Interviewer: The target is the bacterial antitoxin epsilon 2: MAVTYEKTFEIEIINELSASVYNRVLNYVLNHELDTKNTRLLEVNLLNQLEVAQEVDLFQQPFEELQAIHEYWRSMNQYSKQILTKEKVA

The starting design is a 68-residue minibinder: MSARLRHAAVLILVILLAELSPEGQEYLDRYLDIVETSESEEEKDERMEELLEEMEEALEEVMRRRRQ

The two are predicted to dock like this:
């Protein structure tokens, strides 16, 4: 009863955090080409991973793993804000 | 962490590290090599996990230095 609800809650948070990070990174890639030799391929992979990260496999993960994934995306959200703002990257 | 989320995490870290340091290009090259040359999903997952661990350490080091 409570276990299913806890997993659903974690999954929703993970989806929100990952979407924020993907959108922030995607906007950066589209507006500021990275100094990489495969920027087009990177852009395509980002778009594909955004869709995958939001829909797949989270329901198959044990709760402990979902908590780890949640903390991971929280960190990525914080780091991407710090790194990818124009004022901080300069 | 599931294989799909690991893959997504690696890709995000590659981008973040490429902005923070010249070594970031090396991580991008390794990511693409893993995607192109792995013979099985198991091999790909193992290689991605290793890369992810290395990049997480590198990112934490760089962010620690920047936060001062």
């Amino acid at each position: 009863m409570a276990v299913t609800y806890e997993k659903t809650f974690e999954i929703e948070i993970i989806n929100e955090l990952s979407a924020s990070v993907y959108n922030r990174v995607l906007n950066y890639v589209l507006n500021h080409e990275l100094d990489t030799k495969n920027t087009r391929l990177l852009e395509v992979n980002l778009l594909n991973q955004l869709e995958v990260a939001q829909e797949v496999d989270l329901f198959q993960q044990p709760f402990e793993e979902l908590q780890a994934i949640h903390e991971y995306w929280r960190s990525m959200n914080q780091y991407s804000k710090q790194i990818l703002t124009k004022e901080k990257v300069a | 962490m599931s294989a799909r989320l690991r893959h997504a995490a690696v890709l995000i870290l590659v981008i973040l590290l490429a902005e923070l340091s010249p070594e970031g290009q090396e991580y991008l090259d390794r990511y693409l090599d893993i995607v192109e040359t792995s013979e099985s999903e198991e091999e790909k997952d193992e290689r991605m996990e290793e890369l992810l661990e290395e990049m997480e350490e590198a990112l934490e080091e760089v962010m620690r230095r920047r936060r001062q």

How does it sit on the target?

Designer: The binder is helical and has no reliably placed pose at first. All structures and binding effects here come from computation, not measurement.

Interviewer: Each variant builds on the best design so far, the parent. What does L52Q do in helix 3?

Designer: Predicted binding is improved, so the change is kept. The binder now takes a defined pose, although its Gln52 only grazes target Tyr72, too little contact to explain the gain.

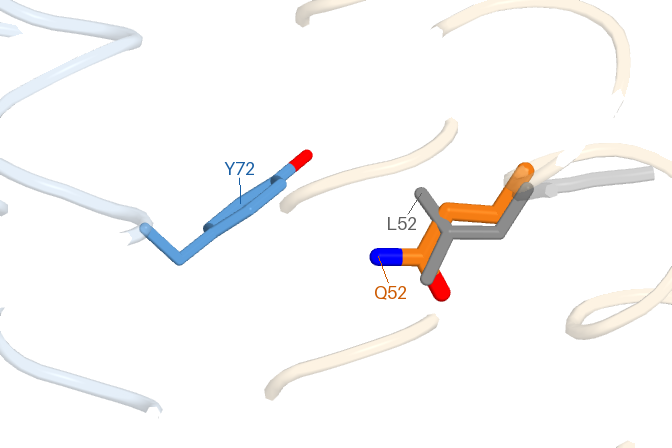
L52Q is shown near target Tyr72, with the old side chain gray, the new one orange and target residues blue. Each close-up shows one of several predicted models, with close polar atoms joined by dashes; only those that persist from model to model count as bonds in the text.

Interviewer: And M63T, further along that helix?

Designer: It is predicted to bind more weakly, and the parent stays. Binder Met63 lies against target Tyr79, Gln82 and Ile83, whereas with threonine the pose becomes uncertain. The short, polar side chain probably cannot span that patch.

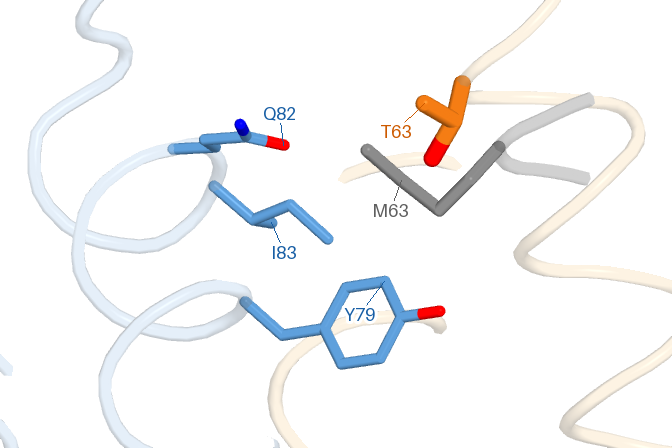
M63T is shown with target Tyr79, Gln82 and Ile83.

Interviewer: What about E56D, also in helix 3?

Designer: Predicted binding is greatly improved, making this the parent. Glutamate hardly reaches target Tyr72, but aspartate packs against it and forms a hydrogen bond. The charge is the same, so the shorter chain probably positions the carboxylate better. Helix 1 contacts also rearrange, with binder Ala9 meeting target Trp73.

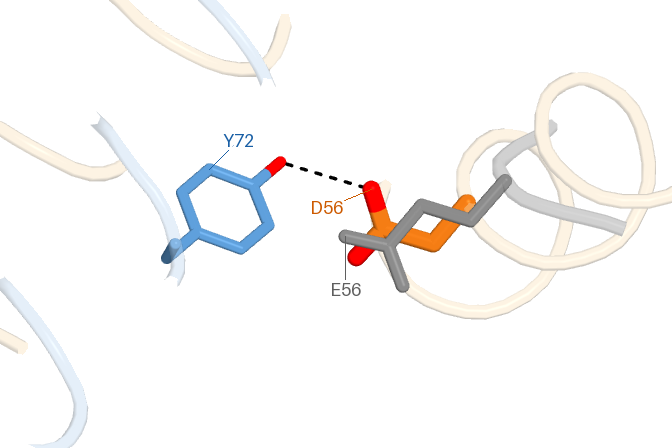
E56D is shown beside target Tyr72.

Interviewer: How does L32V fare in helix 2?

Designer: Predicted binding is essentially unchanged, so leucine stays. It has no consistent partner in this parent, while valine touches target Asn38 and Leu41. Extra contacts need not bring a gain.

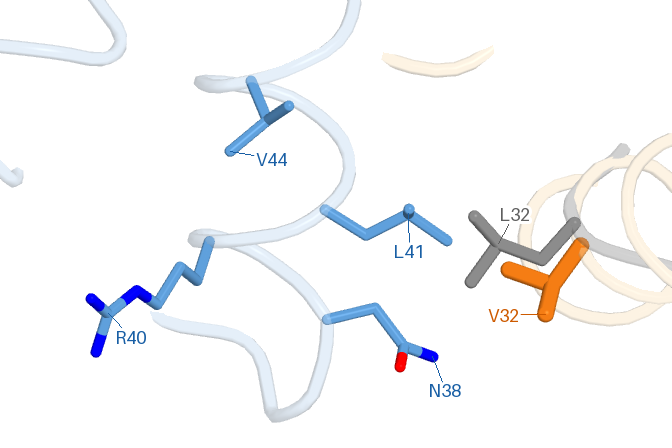
L32V appears with target Asn38, Arg40, Leu41 and Val44.

Interviewer: And L5F, in helix 1?

Designer: That is predicted to be harmful and is dropped. Leucine rests on target Leu58 and Trp73. Phenylalanine keeps Trp73 and trades Leu58 for target Ile14, Ser18, Val56 and Ile69, but binder Met1 and Ser2 lose contacts. The rigid ring may displace the start of the chain.

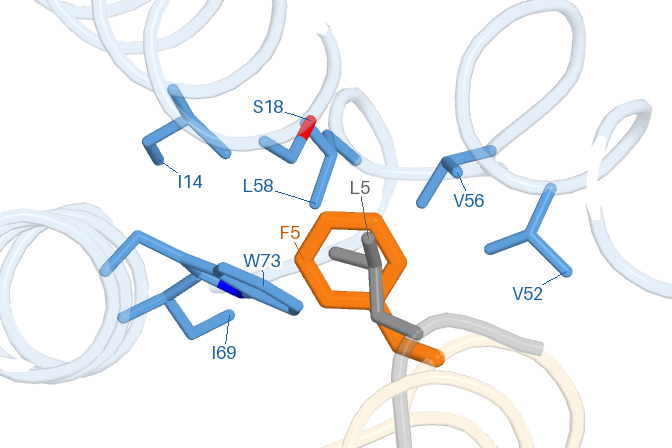
L5F is shown among target Ile14, Ser18, Val56, Leu58, Ile69 and Trp73.

Interviewer: What happens with L5F/H7I/M63R, across helices 1 and 3?

Designer: Predicted binding is sharply reduced, and no clear pose remains. Binder His7 has no regular partner in the parent, but Leu5 and Met63 occupy largely nonpolar patches, where arginine's charge may fit poorly. L5F is unfavorable alone, and the other two effects cannot be separated.

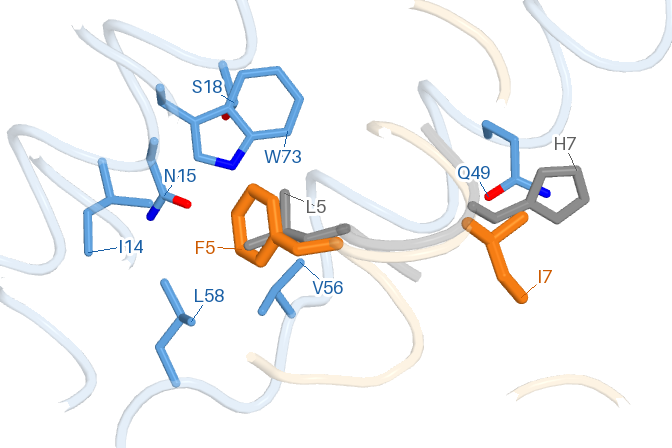
L5F/H7I is shown with target residues including Gln49, Leu58 and Trp73.

Interviewer: What about L20A in helix 1?

Designer: It is predicted to be harmless, though it is not adopted. Both side chains touch target Ile83, suggesting that leucine's extra bulk is dispensable.

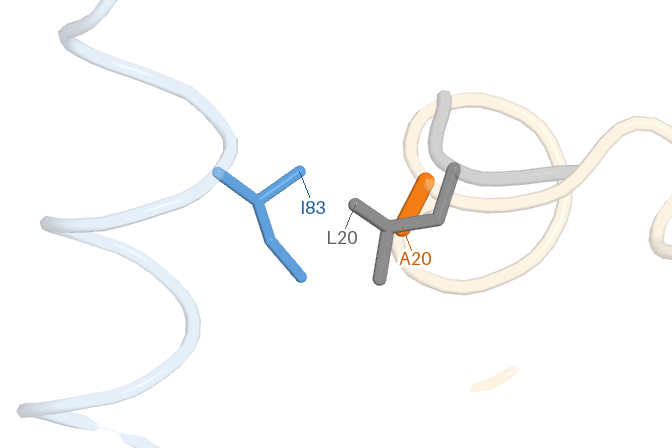
L20A appears beside target Ile83.

Interviewer: And L5M/A18V/L20A, all in helix 1?

Designer: This variant is predicted to bind more tightly, and all three changes carry forward. Binder Met5 keeps target Leu58 and Trp73 and adds Glu55. Binder Val18 reaches target Leu34, where alanine had no lasting contact, and binder Ala20 stays on target Ile83. A flexible methionine and a larger nonpolar valine may both improve the fit, but neither is tested alone.

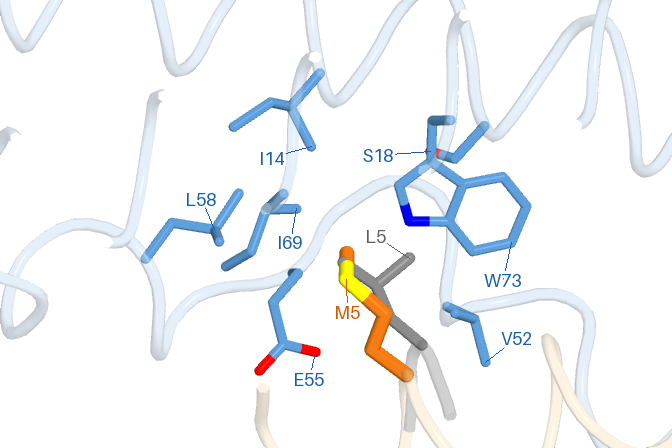
L5M is shown with target residues including Glu55, Leu58 and Trp73.

Interviewer: What does L16K/A20S/Q25S do, across helices 1 and 2?

Designer: It is predicted to bind far more weakly. Binder Leu16 covers target Ser80, Ile83 and Leu84, while lysine retains only Ile83. Binder Ser20 loses target Ile83, binder Ser25 loses glutamine's hydrogen bond to target Thr36, and the pose shifts. Putting polar groups on a nonpolar patch is a plausible cause, though the lost bond may also matter.

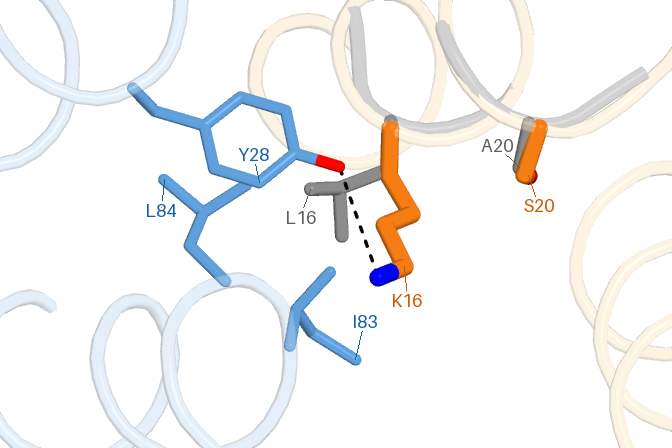
L16K/A20S is shown near target Tyr28, Ile83 and Leu84, with the old binder laid onto the new pose.

Interviewer: And R4I/M5V/Y31Q, in the same two helices?

Designer: Predicted binding is greatly reduced, with no dependable pose. In the parent, binder Arg4 forms a salt bridge with target Glu51, binder Met5 reaches target Leu58 and Trp73, and binder Tyr31 hydrogen-bonds to target Asn45. Removing the charge and shortening the side chains may undo any of these.

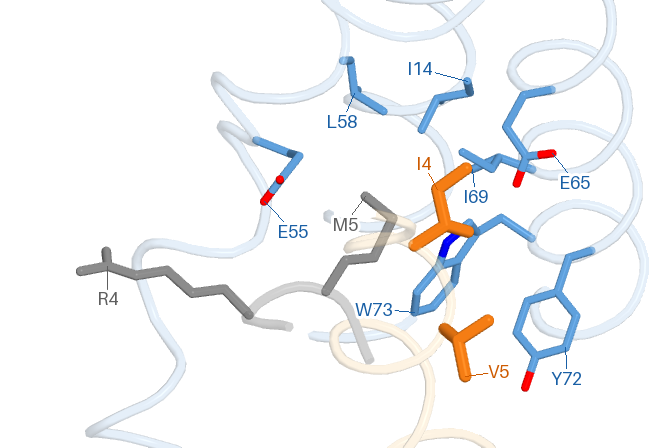
R4I/M5V is laid onto the parent's pose, near target Glu55, Leu58, Tyr72 and Trp73.

Interviewer: How about I12L/L32V/D56K, one change per helix?

Designer: Together they are predicted to be harmful. Binder Leu12 keeps target Val25 and Trp73 but exchanges Val21 and Met76 for Tyr22. Binder Leu32 now touches target Asn38 and Leu41, and valine keeps only the latter. Binder Lys56 still lies against target Tyr72 but lacks the hydrogen bond. Given E56D, that loss is a likely contributor, although it is not isolated here.

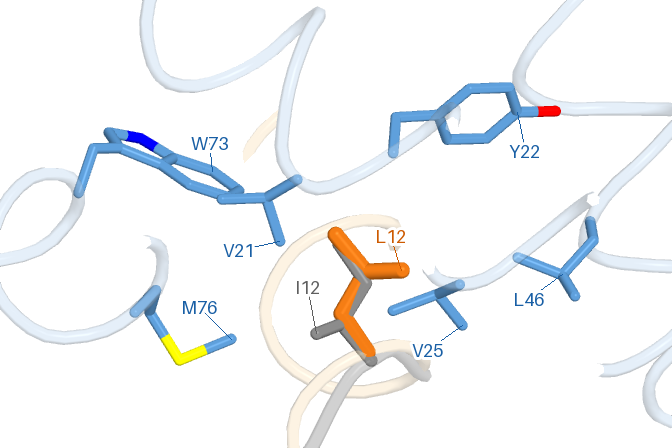
I12L is shown among target Val21, Tyr22, Val25, Leu46, Trp73 and Met76.

Interviewer: What comes of H7Q/A20D/Q52K, in helices 1 and 3?

Designer: Predicted binding is reduced. In this parent, binder His7 hydrogen-bonds to target Gln49, which glutamine merely brushes. Binder Asp20 loses target Ile83, and binder Lys52 touches target Tyr72 without the hydrogen bond that Gln52 now makes. The missing bonds and a charge beside a nonpolar residue could each contribute.

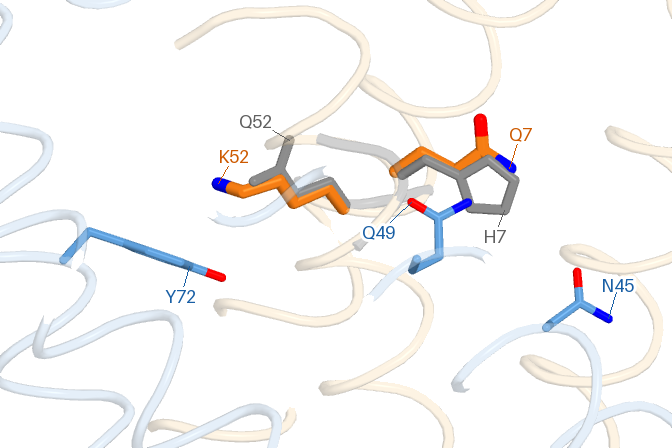
H7Q/Q52K appears with target Asn45, Gln49 and Tyr72.

Interviewer: And L59I in helix 3?

Designer: Predicted binding stays about level, so the parent is retained. Isoleucine keeps leucine's contact with target Tyr79 and adds Ile83, while binder Glu60 loses its hydrogen bond to that tyrosine. The gains and losses may cancel.

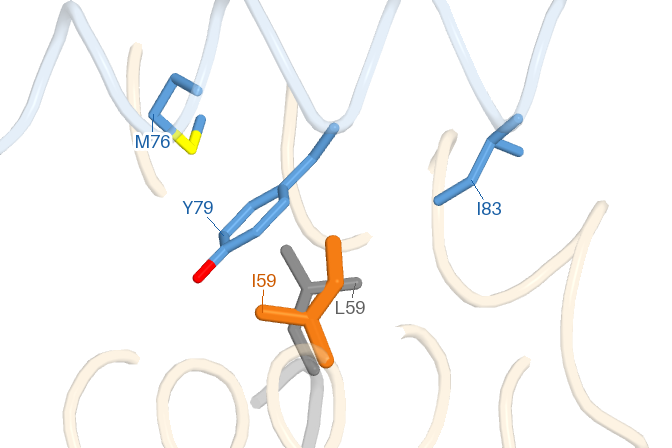
L59I is shown with target Met76, Tyr79 and Ile83.

Interviewer: What does A9R do in helix 1?

Designer: The variant is predicted to bind more weakly. Both side chains sit against target Tyr72 and Trp73, but with arginine, binder Met1 and Met5 lose their contacts with those rings. The long, charged chain probably crowds a space that suits alanine.

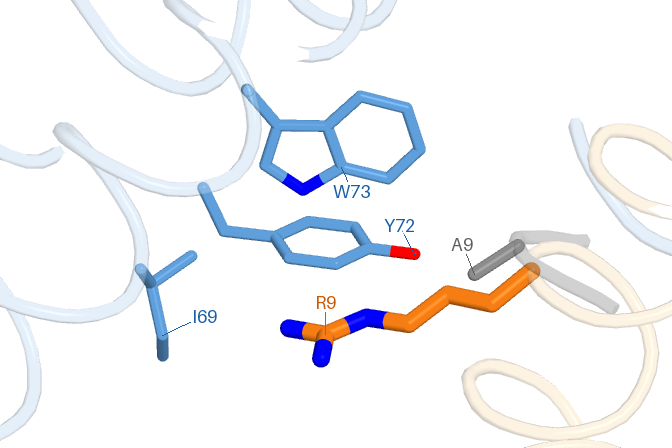
A9R appears with target Ile69, Tyr72 and Trp73.

Interviewer: And M1L, in the opening loop?

Designer: It is predicted to be harmful. Methionine touches target Tyr72, whereas leucine rests on target Ile69. Losing the aromatic contact may matter, though the contacts give only a thin explanation.

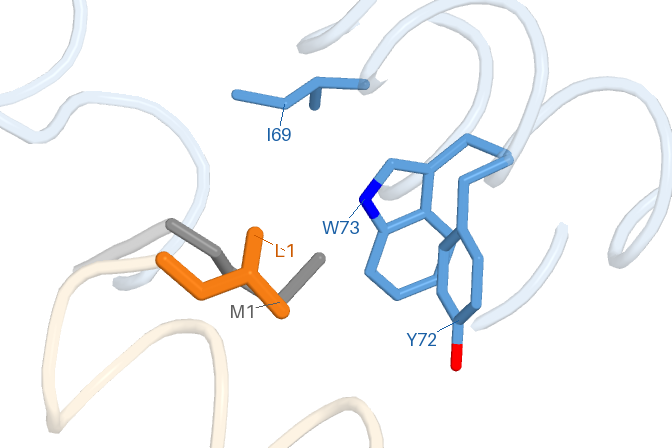
M1L is shown near target Ile69, Tyr72 and Trp73.

Interviewer: What about L13Y in helix 1?

Designer: Predicted binding is much reduced. Tyrosine keeps leucine's contact with target Met76 and adds Tyr72, but binder Ser2 loses its hydrogen bond to target Glu55, and binder Met5 leaves target Glu55 and Leu58. The larger ring may push the helix out of its preferred position.

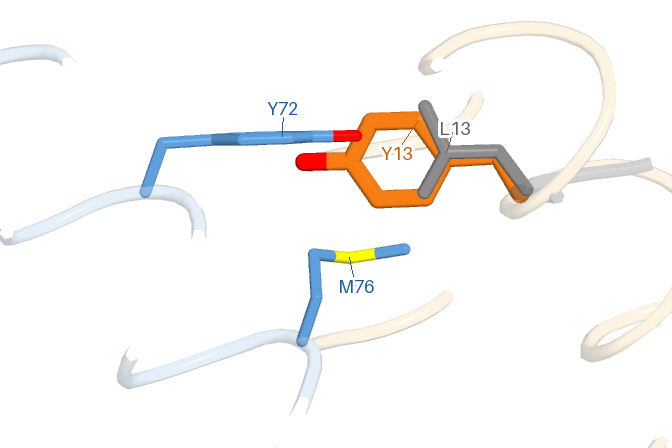
L13Y is shown beside target Tyr72 and Met76.

Interviewer: Which design is best overall?

Designer: The one carrying L5M/A18V/L20A/L52Q/E56D, which has a confidently modelled interface and is predicted to bind far more tightly than the start. Its sequence is: MSARMRHAAVLILVILLVEASPEGQEYLDRYLDIVETSESEEEKDERMEELQEEMDEALEEVMRRRRQ

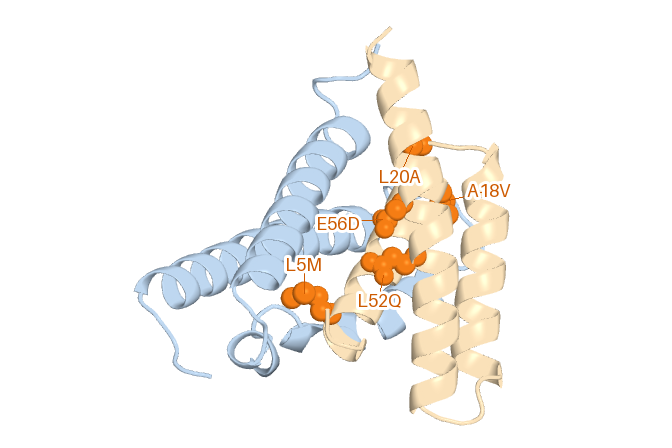
The final complex shows the target in pale blue and the binder in pale orange, with side chains that differ from the start as orange spheres.

Interviewer: So what does this target want from a binder?

Designer: The predictions favor a nonpolar face on helix 1. Binder Met5 and Ile12 meet target Trp73, binder Ile15 and Val18 meet target Leu34, and binder Leu16 covers target Ile83 and Leu84. Size appears to matter along this face, with a flexible chain at position 5, a small one at 9 and leucine at 13, while alanine suffices at 20.

On helix 3, they favor glutamine at 52 and aspartate at 56, both hydrogen-bonding to target Tyr72, and a long nonpolar chain at 63 against target Tyr79 and Ile83. Binder Arg4, His7, Gln25 and Tyr31 supply polar contacts that seem worth keeping, although they are changed only in combinations.

The predictions argue against aromatic rings at binder positions 5 and 13, arginine at 9, and charged or small polar replacements at 16, 20 and 63. A side chain that gains contacts can still reduce predicted binding when its neighbors lose theirs.